A tyrosine in a loop beside a short run of aspartates marks this site on the target, a eukaryotic cyclin-dependent kinases regulatory subunit. The binder was a nanobody, numbered sequentially along its chain. All structures were computed, and every verdict on binding came from prediction rather than measurement.

Target sequence: MSHKQIYYSDKYDDKEFEYRHVMLPKDIAKLVPKTHLMSESEWRNLGVQQSQGWVHYMIHEPEPHILLFRRPLPKKPKK

Starting nanobody: QVQLVESGGGSAQPGGSLRLSCAVSGSSILNAIIGWFRQAPGKQRELVARIRGFPDVINYADSVKGRFTISRDNGWNTVYLQSNSLKPEDSAVYYCNVRPLFKSLPGNGQYWGQGTQVTVSS

A model of the two together, with the target as the first chain:
Amino acid sequence: MSHKQIYYSDKYDDKEFEYRHVMLPKDIAKLVPKTHLMSESEWRNLGVQQSQGWVHYMIHEPEPHILLFRRPLPKKPKK
Amino acid sequence: QVQLVESGGGSAQPGGSLRLSCAVSGSSILNAIIGWFRQAPGKQRELVARIRGFPDVINYADSVKGRFTISRDNGWNTVYLQSNSLKPEDSAVYYCNVRPLFKSLPGNGQYWGQGTQVTVSS
């Protein structure tokens, strides 16, 4: 059953980055470029709404309607 | 519709090993957070290990670091916990937990297995 809205996963993180998956409706997913990772303007033009700093960093070919995002975690001050 | 079947529990001597398995049906483990939790009698359920996302992002409880290894086999939709250097303190019922990353999707919820007993002799 196809859905009509964009879904945003919970975030998860490692030591350097936080990550998020974004699921697109099938009709919007057809517009995702297959040749490059999207810029911020490109994925915002598809209707993805999230704060600044998120990078489309990987293509998951078996599930192309799911976008994989990451962004750097805030660095702690050095001592 | 999502089902989890834990296996691989049993008895071990101190210093021994067991490999726990969690076979998942009805949902893909690639878009889920999968964890192993354990509960000893009279204690609260505690996180042992968690594997998330794609690529894998893994966390361990301090009490098992260096001794336990979580992994997954995407072809069998199964998550494993290789439990080495077992101690009597590791005795507990071990539960597999699957939490879909997309909680807002209709029908997505958190799922628990029935548990598998691990007993390490003292």

## Variant 1: R52H

R52H, in CDR2, was predicted to be tolerated. Histidine lay against target Y12 as arginine had, suggesting that this contact did not need a long, charged side chain. The starting design remained the running best.

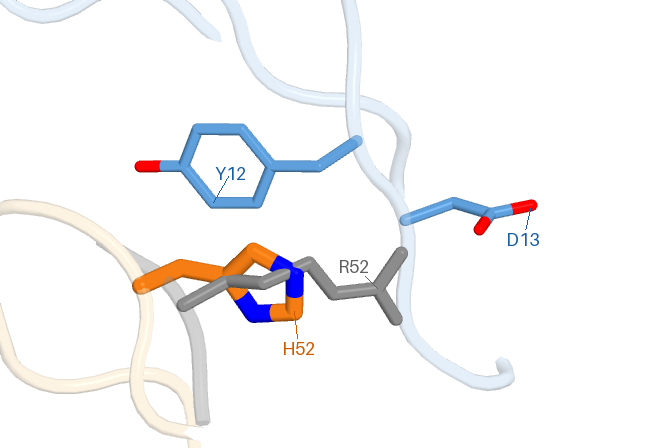
R52H near target Y12 and D13, with the old side chain gray, the new one orange and target residues blue. In every panel, a dashed line is a polar contact in that particular model; the text goes by what most predictions agree on, which may be fewer bonds.

## Variant 2: L101Y

In CDR3, L101Y was predicted to weaken binding. Leucine had touched target Y12 and H21 and shared a backbone hydrogen bond with target D10. The variant could not be placed reliably, so a poor fit for the larger ring was only an inference.

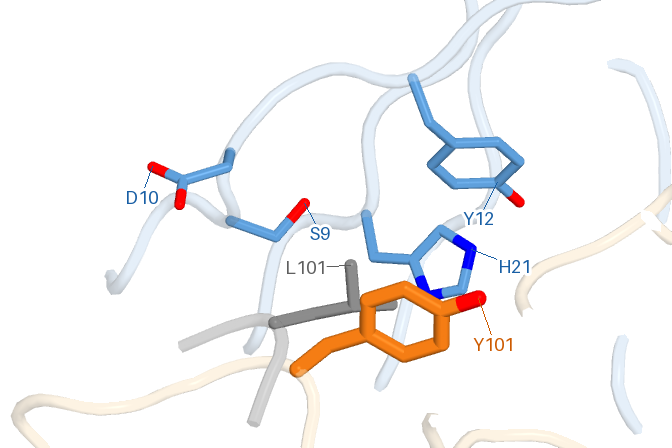
L101Y with target S9, D10, Y12 and H21.

## Variant 3: L101I

With L101I, predicted binding was essentially unchanged. Isoleucine kept target Y12 and H21 and added S9, though the backbone bond to D10 disappeared. A similarly sized aliphatic group apparently sufficed, but the running best kept leucine.

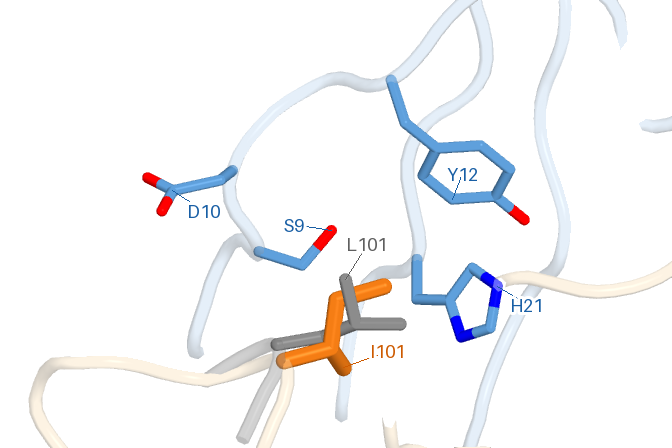
L101I with target S9, D10, Y12 and H21.

## Variant 4: P55Y

P55Y, in CDR2, was predicted to be severely damaging. Proline had rested against target Y57 and M58, and the tyrosine variant gave no dependable pose. Added bulk or the loss of proline's backbone constraint may have been responsible.

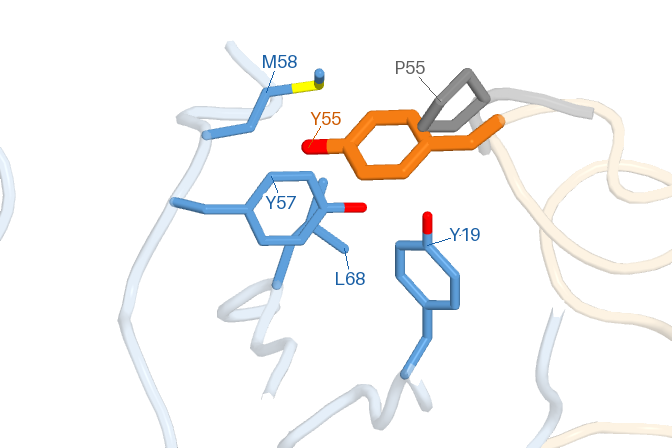
P55Y laid onto the earlier design's pose, with target Y19, Y57, M58 and L68.

## Variant 5: S104A

The CDR3 substitution S104A was predicted to improve binding and gave a new running best. Serine had only grazed target Y7, whereas alanine settled against it, plausibly because a methyl group suited the aromatic ring better than a hydroxyl. Contacts also shifted elsewhere, including new hydrogen bonds from binder S28 to target E63 and from binder F54 to target Y12 through the backbone.

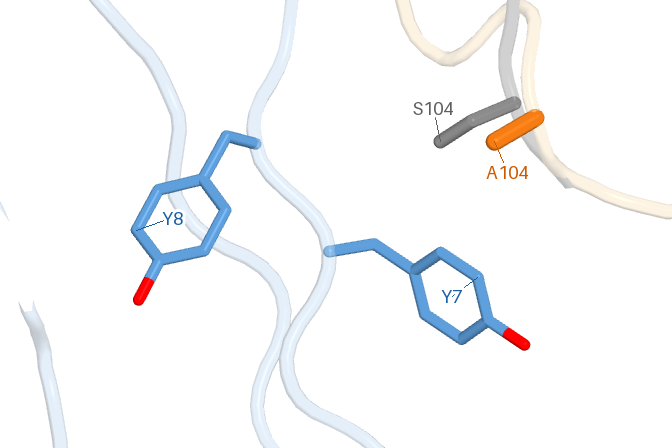
S104A beside target Y7 and Y8.

## Variant 6: N31L, F54I, D56G

Together, N31L in CDR1 and F54I and D56G in CDR2 were computed to be favorable, and all were carried forward. Binder residue 31 traded hydrogen bonds with target H21 and E63 for nonpolar contact with I66. Binder residue 54 left target Y12, Y57 and M58 for H21, H60, I66 and L68, forming a backbone hydrogen bond with H21. Residue 56 had no lasting contact either way. Better coverage of a hydrophobic patch was a likely explanation, though no substitution could be credited alone.

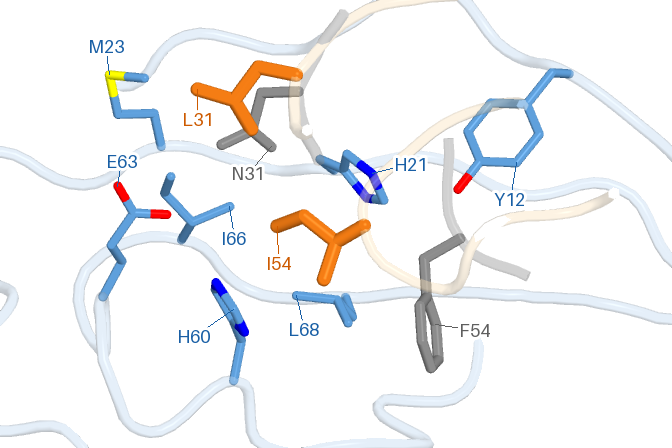
F54I and N31L with target residues including H21, H60, E63, I66 and L68.

## Variant 7: P106T

P106T, in CDR3, was predicted to strengthen binding and joined the running best. Neither proline nor threonine held a steady contact with the target, so the contacts did not explain the gain.

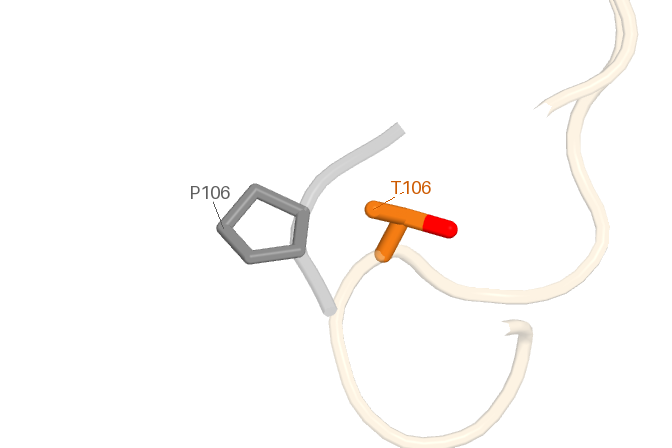
P106T, with no target residue close enough to be drawn.

## Variant 8: A104I

Predicted binding was reduced by A104I, and alanine stayed. Both side chains met target Y7, so the extra bulk found no new partner. Taken with the serine result, this suggested a preference for a group both small and nonpolar.

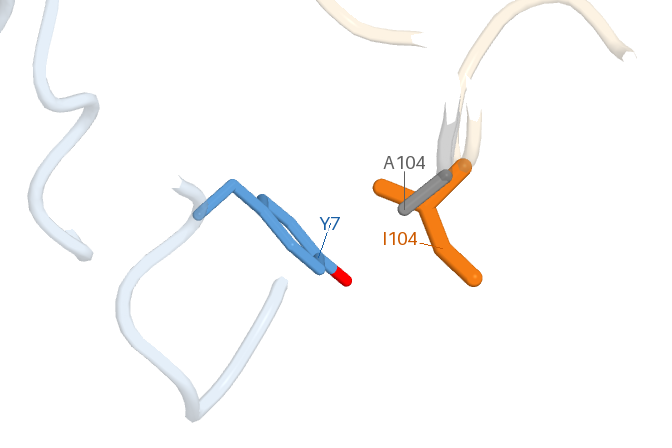
A104I beside target Y7.

## Variant 9: I34V, R52A

Pairing I34V in CDR1 with R52A was predicted to be advantageous, and this became the running best. Binder residue 34 stayed clear of the target. Alanine at 52 retained target Y12 but lost arginine's hydrogen bond to the D13 backbone. Binder R50 now formed a salt bridge with target D13, while framework K65 came near the like-charged target K15. Shortening residue 52 may have made room for R50, but the two substitutions were not separated.

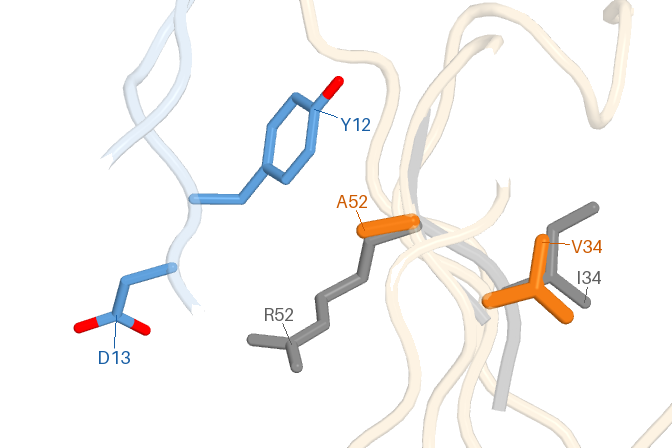
R52A and I34V, with target Y12 and D13.

## Variant 10: I54H, V57M

I54H with V57M, both in CDR2, was predicted to impair binding sharply. Histidine kept only L68 of isoleucine's target partners and made backbone hydrogen bonds with target Y12 and Y57. Methionine touched target Y12, D14 and Y19, as valine had. Lost hydrophobic packing and the disappearance of binder R50's salt bridge could both have contributed.

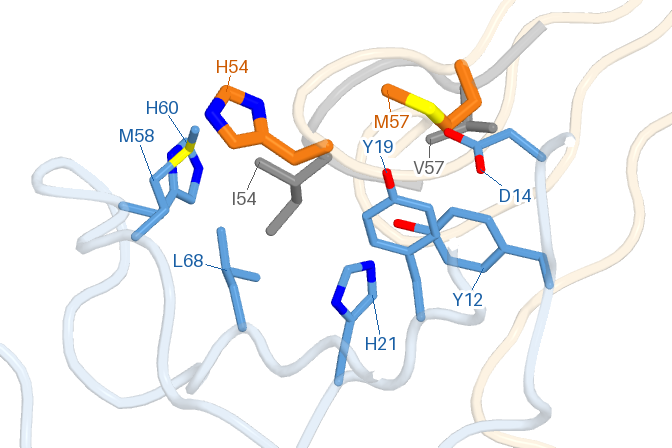
I54H and V57M with target residues including Y12, D14, Y19, H21, H60 and L68.

## Variant 11: P55G

P55G was computed to be unfavorable. Proline had nestled against target Y12 and M58, while glycine merely brushed Y57, M58 and L68. Since tyrosine had also fared badly here, proline's compact, rigid ring probably both filled the space and steadied the loop.

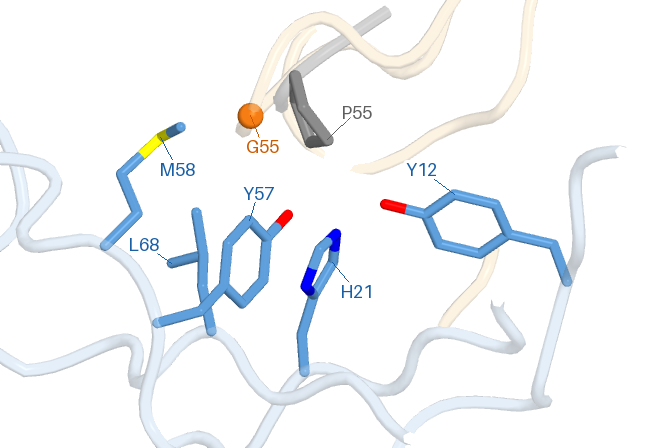
P55G with target Y12, H21, Y57, M58 and L68.

## Variant 12: L101H

For L101H, predicted binding was greatly reduced. Histidine touched target S9 and Y12 but gave up leucine's packing and backbone bond with D10. Isoleucine had lost that bond without penalty in an earlier background, so the ring's shape or polarity seemed the likelier problem.

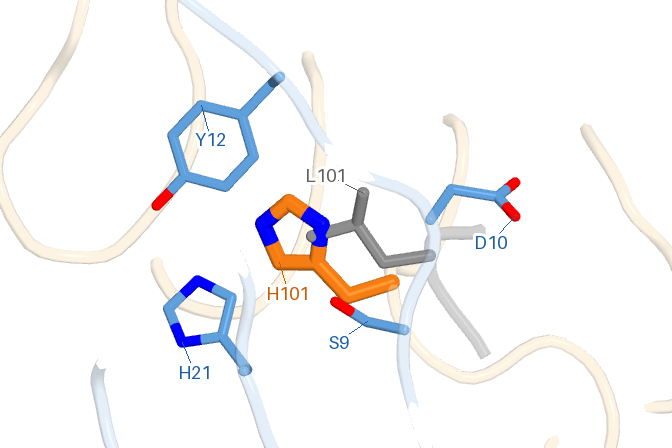
L101H with target S9, D10, Y12 and H21.

## Variant 13: I54M, L101Y

Combining I54M and L101Y was predicted to weaken binding substantially. The substitutions replaced the residues covering the target's I66 and L68 patch and its D10 and Y12, and no trustworthy pose emerged. L101Y had already been unfavorable alone, leaving methionine's effect unresolved.

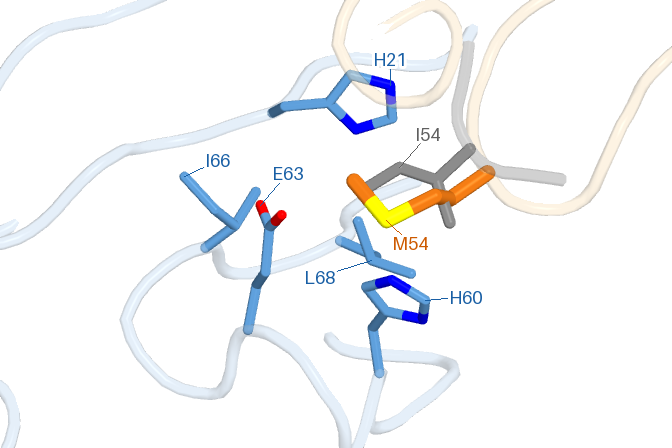
I54M with target H21, H60, E63, I66 and L68.

## Variant 14: A52M, G53V, L105M

A52M and G53V in CDR2, with L105M in CDR3, were predicted to be highly damaging. Methionine at 52 reached beyond target Y12 to Y19 and H21, while valine lost glycine's faint contact with Y12 and H21. Methionine at 105 preserved leucine's contacts with target Y7 and M23. Binder I54 lost target H21, and binder L101 lost its packing against D10 and Y12, suggesting that a bulkier CDR2 had displaced its neighbors.

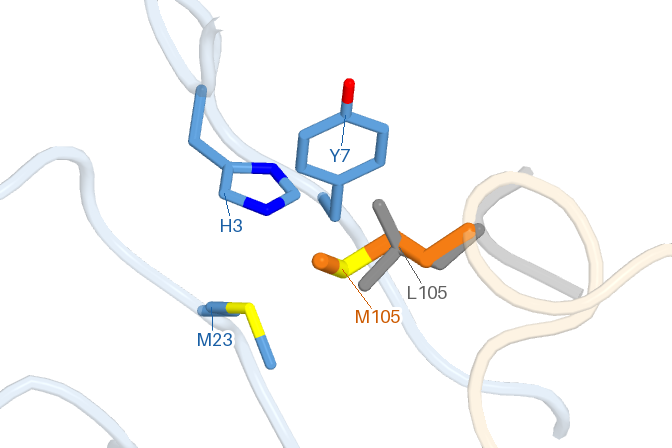
L105M with target H3, Y7 and M23.

## Variant 15: A52H, G56E, V57T

The CDR2 trio A52H, G56E and V57T was computed to be strongly unfavorable. Histidine still met target Y12, and glutamate found no steady partner. Threonine only skimmed target D13 and D14, giving up valine's packing against Y12, D14 and Y19. Binder R50's salt bridge vanished too. Either loss might have mattered, as might adding negative charge near an acidic loop.

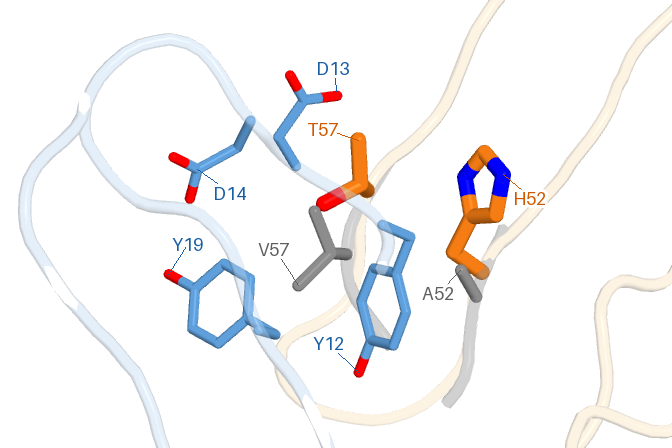
V57T and A52H with target Y12, D13, D14 and Y19.

## Variant 16: G53T, P55L, V57A

Predicted binding fell steeply with G53T, P55L and V57A. Threonine lost glycine's light contacts, and alanine kept only a glancing touch on target Y12. Leucine spread across target Y12, Y19, H21 and Y57 but left M58. Its wider reach apparently could not offset the other changes, though individual effects were unknown.

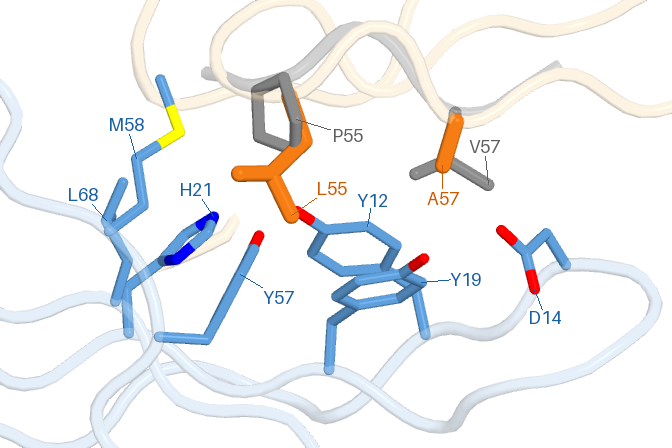
P55L and V57A with target residues including Y12, D14, Y19, H21, Y57 and M58.

## What the target favored

Variant 9 was the best overall, carrying N31L, I34V, R52A, F54I, D56G, S104A and P106T. Its interface was modelled with confidence, and its predicted binding was greatly improved over the start.

Final nanobody: QVQLVESGGGSAQPGGSLRLSCAVSGSSILLAIVGWFRQAPGKQRELVARIAGIPGVINYADSVKGRFTISRDNGWNTVYLQSNSLKPEDSAVYYCNVRPLFKALTGNGQYWGQGTQVTVSS

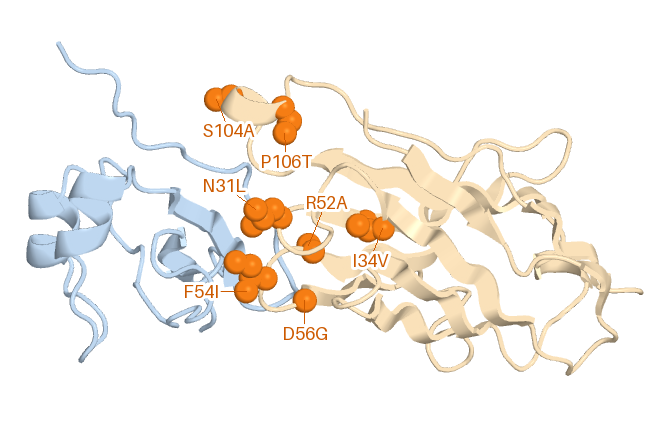
The final complex, with the target pale blue, the binder pale orange and side chains that differ from the start as orange spheres.

The predictions favored compact nonpolar side chains around target Y12: binder A52, P55, V57 and leucine or isoleucine at 101. Aliphatic binder I54 and L31 covered the target patch around I66, and small A104 suited target Y7. Binder F102 and L105 lay across target Y7 and M23, while R50 and K103 offered positive charges to target D13 and D10, although these four were never tested alone. Away from the contacts, T106 was preferred to proline.

The predictions argued against tyrosine or histidine at binder position 101, replacing P55, and bulk at 104. Enlarging G53, replacing V57 and altering I54 also warranted caution, though that evidence came only from combined substitutions.